The nanobody covered one face of Rof, a transcriptional antiterminator from Gammaproteobacteria. This surface consisted of a helical stretch bearing both charged and hydrophobic side chains, the loop that followed it, and a neighbouring strand.

Target sequence: MSSNDYQPISCDLHSEYELLAMHRKPVTVQYLDDQGAEQHFQGIIKDLVTRDGAEYMQLEGEDGTLEVRLDRIERVRKH

Starting nanobody: QVQLQESGGGLVEAGGSLRLSCLGSGLSSSFGAVGWFRQAPGKEREFVASISLRGGRTNYADSVKGRFTISRDNAKNTVYLQMSSLKPEDTAVYYCAGLLPGLSLVWGQGTQVTVSS

Predicted structure:
Amino acid sequence: MSSNDYQPISCDLHSEYELLAMHRKPVTVQYLDDQGAEQHFQGIIKDLVTRDGAEYMQLEGEDGTLEVRLDRIERVRKH
Amino acid sequence: QVQLQESGGGLVEAGGSLRLSCLGSGLSSSFGAVGWFRQAPGKEREFVASISLRGGRTNYADSVKGRFTISRDNAKNTVYLQMSSLKPEDTAVYYCAGLLPGLSLVWGQGTQVTVSS
Repeated sequence: MSSNDYQPISCDLHSEYELLAMHRKPVTVQYLDDQGAEQHFQGIIKDLVTRDGAEYMQLEGEDGTLEVRLDRIERVRKH
Repeated sequence: QVQLQESGGGLVEAGGSLRLSCLGSGLSSSFGAVGWFRQAPGKEREFVASISLRGGRTNYADSVKGRFTISRDNAKNTVYLQMSSLKPEDTAVYYCAGLLPGLSLVWGQGTQVTVSS
């Protein structure tokens, strides 16, 4: 996925992700992969990072880690 | 190094109200968000409420929605937790926490809230 097509999410949504991270509880992230296919990942939000003009969420779960661009996230559901 | 200081705890009758304060020098410049957590004896620390210091978003645990209100006063470097309609199950040590870049938390020392029946 090219970072030059990144569409920044709203400041409001970014703040929502920060508040979700404060819960320290697993979430399920529904997102689109590089091929545009819907994927799901269950884990704890570990960081929100900016790299090469794009913003990413980093998660750790039982089955590994995920880094996903914020504009590719369709939904984050807390559990 | 920013340190957080809670105040406002005490003993209150069921149905009563208390306001907790969380003071930190340079609070909004150091943290993206501030939250309140609580820990009752023999239980794990649990989330209560949080507020973004970059915007106006708030979040509440289901158990306190409609009874507790989190707010901020940037000029006073203070975040408040207004607690109303208090119940004995709200008895706990309440901790303020600040969310650093990298999403780690800085904790205050805690303030005891005891709700008598």

Residues are numbered sequentially along each chain, not by an antibody convention. Every structure was computed, and every statement about binding was inferred from those structures without any measurement. Each mutant was built on, and compared with, the best design so far, called the template.

In the starting model, the binder's CDR2 lay along the helix, with Arg57 forming salt bridges to the target's Asp12 and Glu16. The binder's framework residues Phe37 and Phe47 rested on the target's Met22 and His23, while CDR3 reached from the helix toward the strand.

The first mutant combined A97L and L103A in CDR3, and its predicted affinity fell sharply. The binder's Ala97 had only grazed the target's Met22, whereas Leu103 had packed against Ala21, Lys46 and Asp47 and made a backbone hydrogen bond to Arg24. The mutant could not be placed reliably on the target. Crowding at 97 and lost packing at 103 were both plausible causes.

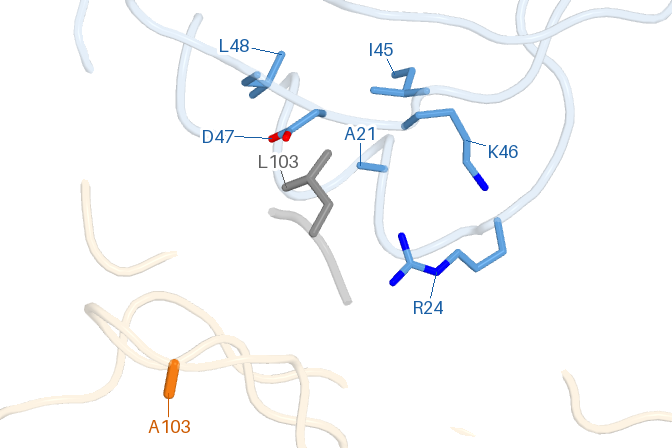
L103A laid onto the template's pose near the target's Ala21, Arg24, Lys46 and Asp47, with the old side chain gray, the new one orange and target residues blue. These views use one predicted model apiece and draw its polar contacts as dashes; a bond that most other predictions lack is treated as absent in the text.

With S30R in CDR1, predicted binding was essentially unchanged. Neither serine nor arginine made a consistent contact with the target, so the added charge apparently had nothing to act on. The mutation was not kept.

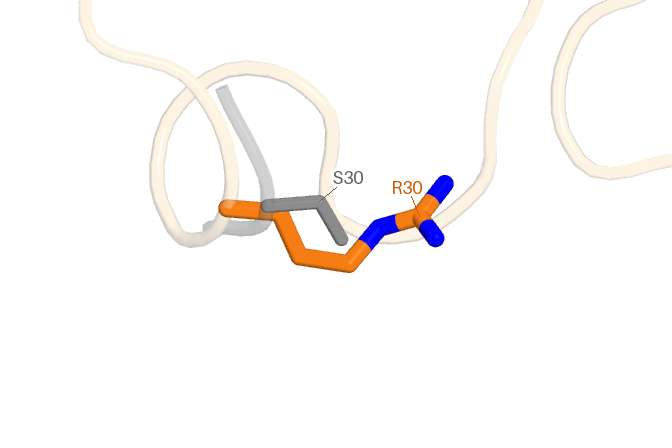
S30R, with no target residue close enough to be drawn.

R54E in CDR2, together with L103T, made a far poorer predicted binder. The binder's Arg54 had formed a salt bridge with the target's Glu18, so a glutamate there could have turned attraction into repulsion. Threonine also offered less hydrophobic surface than Leu103. No dependable complex emerged, and the two effects could not be separated.

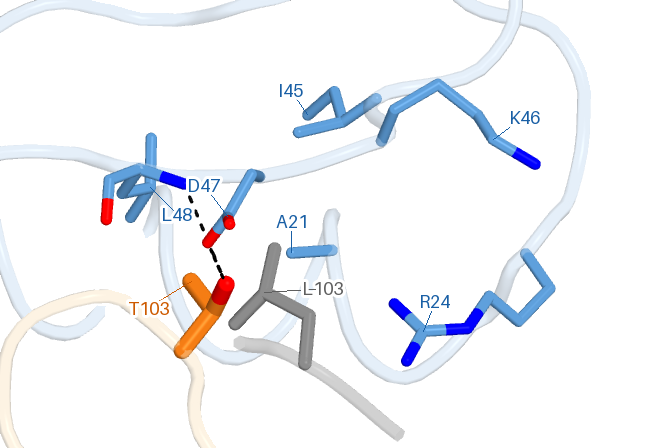
L103T beside the target's Ala21, Arg24, Lys46 and Asp47.

S104G in CDR3 was predicted to boost binding greatly. The binder's Ser104 had only brushed the target's Arg24, but Gly104 made a backbone hydrogen bond to Asp47. Glycine can adopt backbone angles that other residues resist, which may have let the loop settle against the strand.

The rest of the interface shifted too. The binder's Ala33 and Ser50 gained packing on the target's Met22, and Ser52 on Ser15. These gains came despite the loss of Arg54's salt bridge to Glu18, Leu99's packing on Met22 and Leu103's backbone bond to Arg24. This mutant became the template.

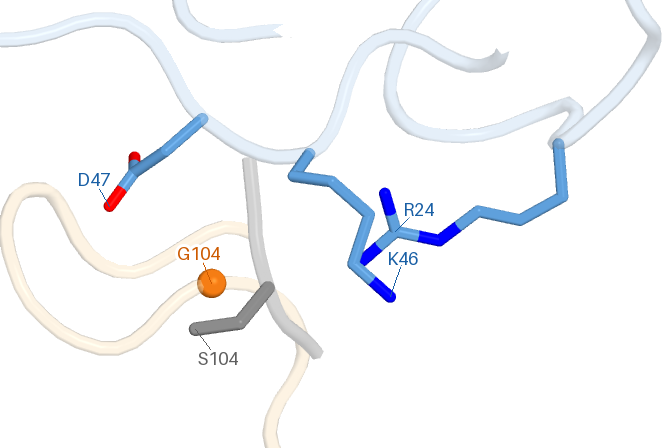
S104G near the target's Arg24, Lys46 and Asp47, with the old binder laid onto the new pose.

Pairing V34L in CDR1 with L105D in CDR3 was expected to hurt badly. Binder position 34 hardly reached the target's Met22 with either side chain. Leu105 had packed on both Met22 and Arg24, whereas aspartate kept only Arg24, adding a salt bridge to it. New backbone bonds appeared elsewhere, but the binder's Ser52 lost its hydrogen bond to Ser15 and Leu99 left Glu18. A salt bridge may have been a poor trade for hydrophobic cover of Met22, although V34L could also have contributed.

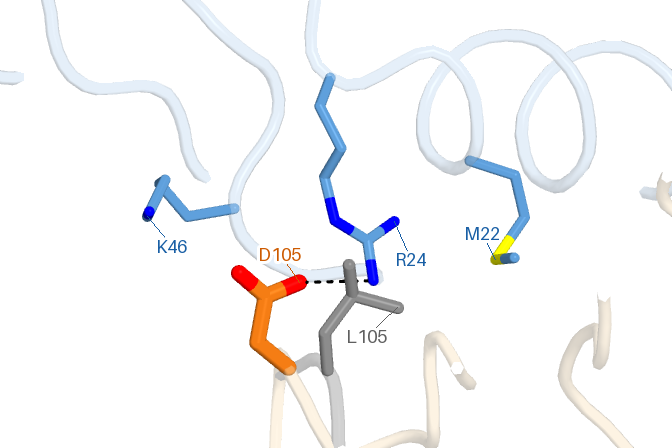
L105D with the target's Met22, Arg24 and Lys46.

Predicted binding was strongly reduced by G102R in CDR3. In the template, the backbone of the binder's Gly102 hydrogen-bonded to the target's Asp47, yet arginine scarcely touched that residue. Opposite charges might have seemed a natural match, but the loop apparently depended on a backbone shape or close approach that glycine allowed.

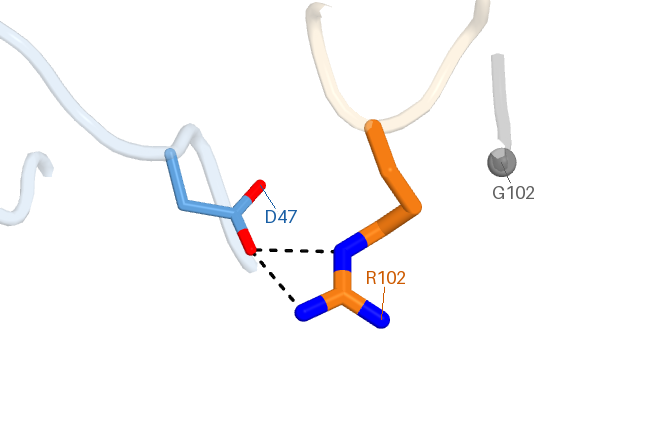
G102R beside the target's Asp47, with the old binder laid onto the new pose.

The next mutant carried G35T in CDR1 and G102A, and predicted affinity fell steeply. The binder's Gly35 had been at the edge of contact with the target's Met22, and Gly102 had bonded to Asp47. The model gave no trustworthy pose. Either site may have been unable to accommodate even a small side chain.

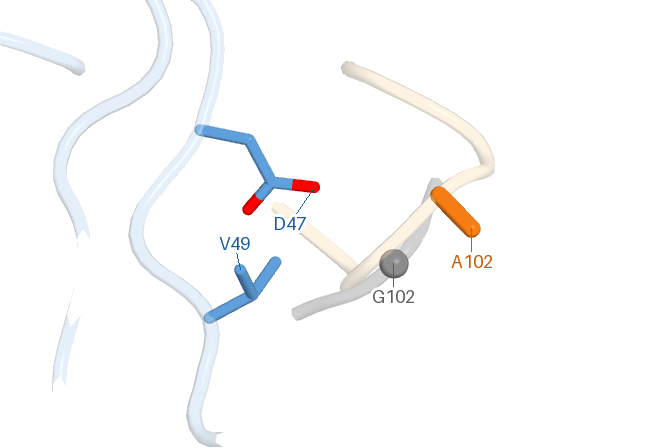
G102A laid onto the template's pose near the target's Asp47 and Val49.

G32F in CDR1 and R57I in CDR2 together left predicted binding about the same. The binder's Gly32 had hardly met the target's Glu18, while phenylalanine packed on His14, Glu18 and Leu48. Isoleucine at 57 touched Asp12 and Ser15, where arginine had lain along Ser15, Glu16 and Leu19. The binder also gained backbone bonds to Glu18 but lost packing from Ser50, Leu99 and Leu105. Gains and losses may have cancelled, and the template was retained.

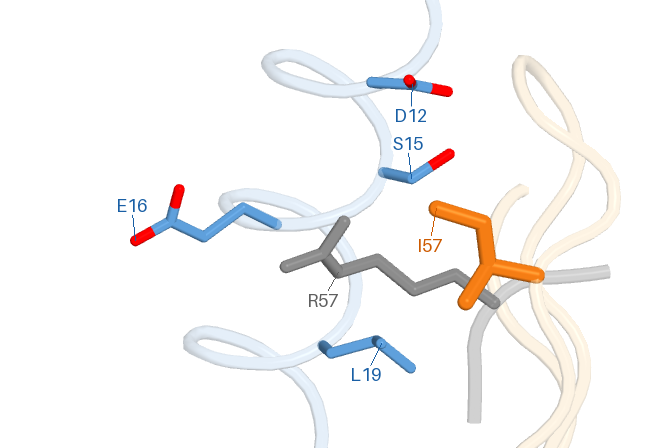
R57I among the target's Asp12, Ser15, Glu16 and Leu19.

S52T and G55L, both in CDR2, produced a better predicted binder. The binder's Ser52 had packed on and hydrogen-bonded to the target's Ser15. Threonine gave up the bond but, with its extra methyl group, packed on both Ser15 and Leu19. Gly55 had been only marginally in touch with Ser15, whereas leucine covered Cys11 and Asp12. The binder's Asn59 also gained Leu19, while Arg57 lost its packing on Glu16 and Leu19. Broader nonpolar contact along the helix probably helped, though neither mutation was tested alone. Both joined S104G in the new template.

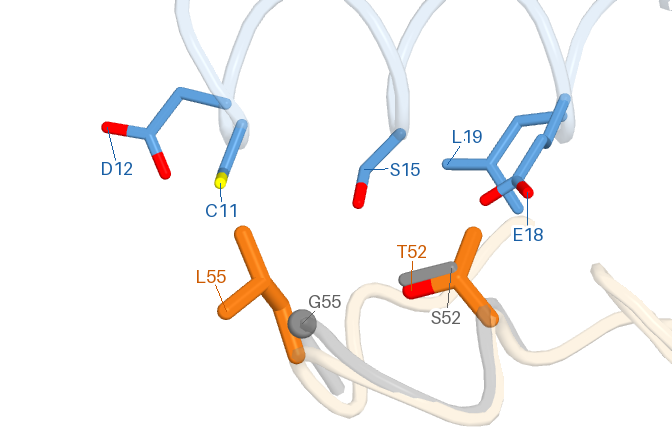
S52T and G55L along the target's Cys11, Asp12, Ser15, Glu18 and Leu19.

Changing two CDR3 leucines, through L99N and L103N, was predicted to diminish binding severely. The binder's Leu99 had packed on the target's Glu18 and Ala21, while asparagine touched Met22 instead. Position 103 kept its backbone hydrogen bond to Asp47. Lost hydrophobic packing at 99 was the more visible change, but a polar side chain at 103 may also have carried a cost.

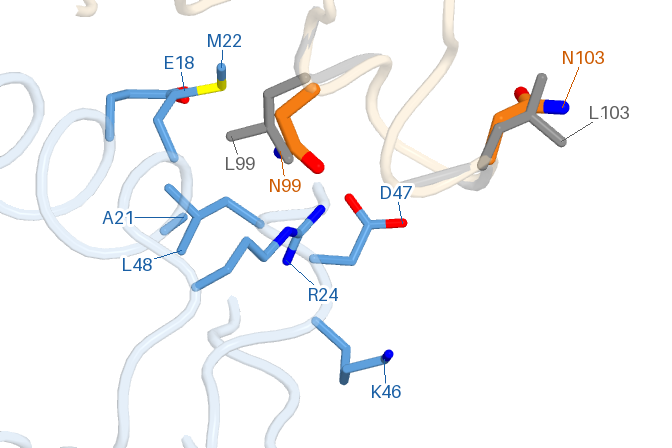
L99N and L103N near the target's Glu18, Ala21, Met22 and Asp47.

Predicted affinity dropped a long way with G35R and R54Y. In this template, the binder's Gly35 only skimmed the target's Met22, and Arg54 only skimmed Cys11, so little direct contact was at stake. Even so, no reliable pose was found. One possibility was that arginine did not fit at 35, a position that usually lies in the nanobody's sheet, beneath CDR3.

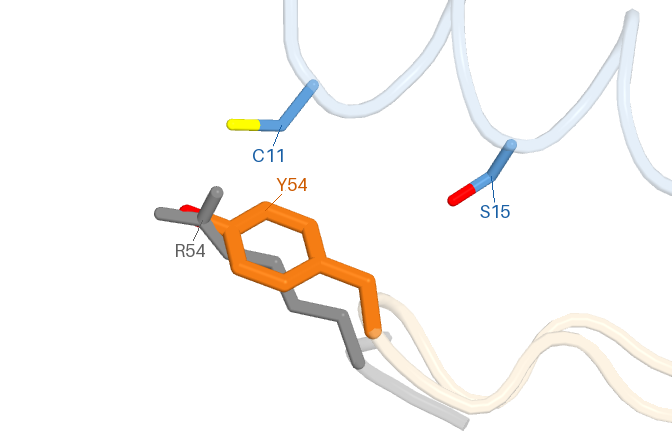
R54Y laid onto the template's pose near the target's Cys11 and Ser15.

L55Y on its own reduced predicted binding. The binder's Leu55 had packed on the target's Cys11 and Asp12, and tyrosine held on to Cys11 alone. The larger, flatter ring seemed to match this end of the helix less well than the branched leucine.

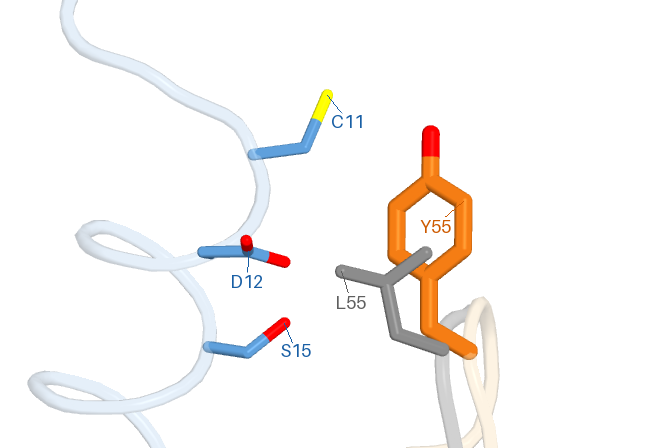
L55Y with the target's Cys11, Asp12 and Ser15.

The mutant bearing L99E and G102P was a much poorer predicted binder. Glutamate put a negative charge where the binder's Leu99 had packed on the target's Glu18 and Ala21. Proline, which is rigid and lacks a backbone NH, replaced the glycine that had bonded to Asp47. Either could explain why the complex could not be modelled with confidence.

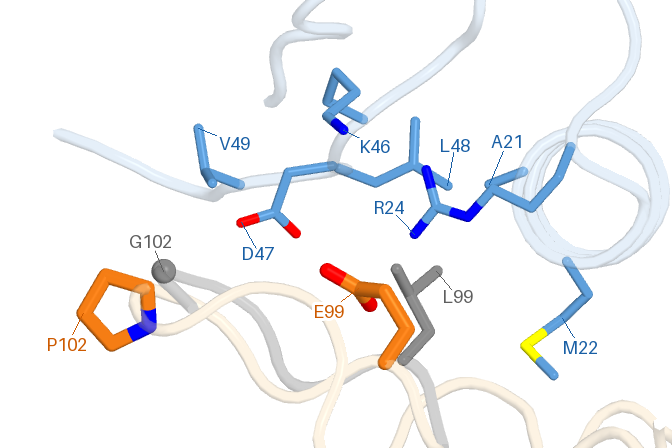
L99E and G102P laid onto the template's pose near the target's Ala21, Met22, Asp47 and Val49.

A97N, at the base of CDR3, was expected to hurt considerably. Asparagine packed on the target's Met22, which the binder's Ala97 had only approached, and Phe31 picked up His14. However, the binder's Ser50 lost Met22, Arg57 lost Ser15 and Asn59 lost Leu19. The larger, polar side chain may have nudged the helix away from CDR2, so that one new contact cost several established ones.

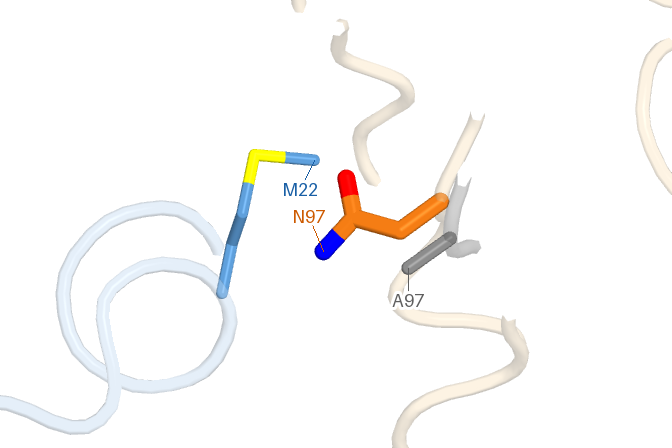
A97N next to the target's Met22.

When G35Y was combined with G102K, predicted binding was greatly reduced. Large side chains replaced the binder's glycines beside the target's Met22 and Asp47, and no credible pose resulted. This agreed with the earlier mutants at both positions, although Gly35 was never changed alone.

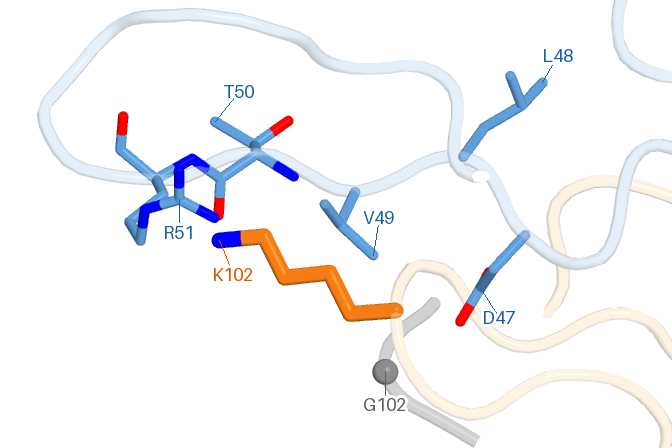
G102K laid onto the template's pose near the target's Asp47, Leu48 and Val49.

R57Y with G104A was predicted to diminish binding markedly. The binder's Arg57 had formed a salt bridge with the target's Asp12 and packed on Ser15, while tyrosine packed on and hydrogen-bonded to Glu16. Ala104 lost the backbone bond to Asp47 and merely brushed Arg24, just as serine had. The binder's Leu103 returned to its starting contacts with Ala21, Arg24 and Asp47, Ala33 and Ser50 left Met22, and Asn59 left Leu19. This resemblance to the starting interface suggested that even a methyl group at 104 undid the loop's rearrangement, though R57Y may have shared the blame.

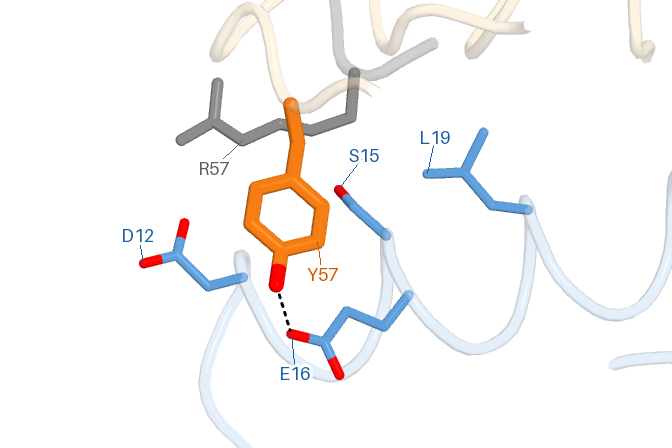
R57Y among the target's Asp12, Ser15, Glu16 and Leu19.

The best design overall carried S52T, G55L and S104G. It had a confidently modelled interface and was a far better predicted binder than the starting nanobody.

Final design: QVQLQESGGGLVEAGGSLRLSCLGSGLSSSFGAVGWFRQAPGKEREFVASITLRLGRTNYADSVKGRFTISRDNAKNTVYLQMSSLKPEDTAVYYCAGLLPGLGLVWGQGTQVTVSS

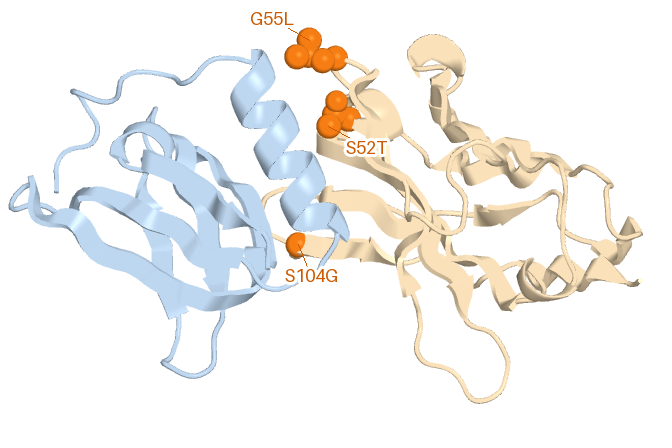
The whole final complex, with the target pale blue, the binder pale orange and the side chains that differ from the start shown as orange spheres.

At the target's strand, the predictions favored a backbone contact, with the binder's Gly102, Leu103 and Gly104 all hydrogen-bonding to Asp47. Glycine at 102 and 104 had the firmest support, since single mutations tested each. Around the target's Met22, they favored a snug, uncharged cradle formed by the binder's Ala33, Phe47, Ser50 and Leu105, with a small residue at 97 and probably at 35. The binder's Phe37 and Leu105 covered Arg24, and Leu99 covered Glu18 and Ala21.

Further along the helix, the predictions favored moderately sized, branched side chains: the binder's Thr52 against the target's Ser15 and Leu19, and Leu55 against Cys11 and Asp12. The binder's Arg57 supplied a salt bridge to Asp12, although an earlier template had tolerated isoleucine there alongside G32F. They argued against side chains on the CDR3 glycines, added bulk at 97, tyrosine at 55 and, from paired mutations only, larger residues at 35 or polar replacements for the leucines at 99, 103 and 105.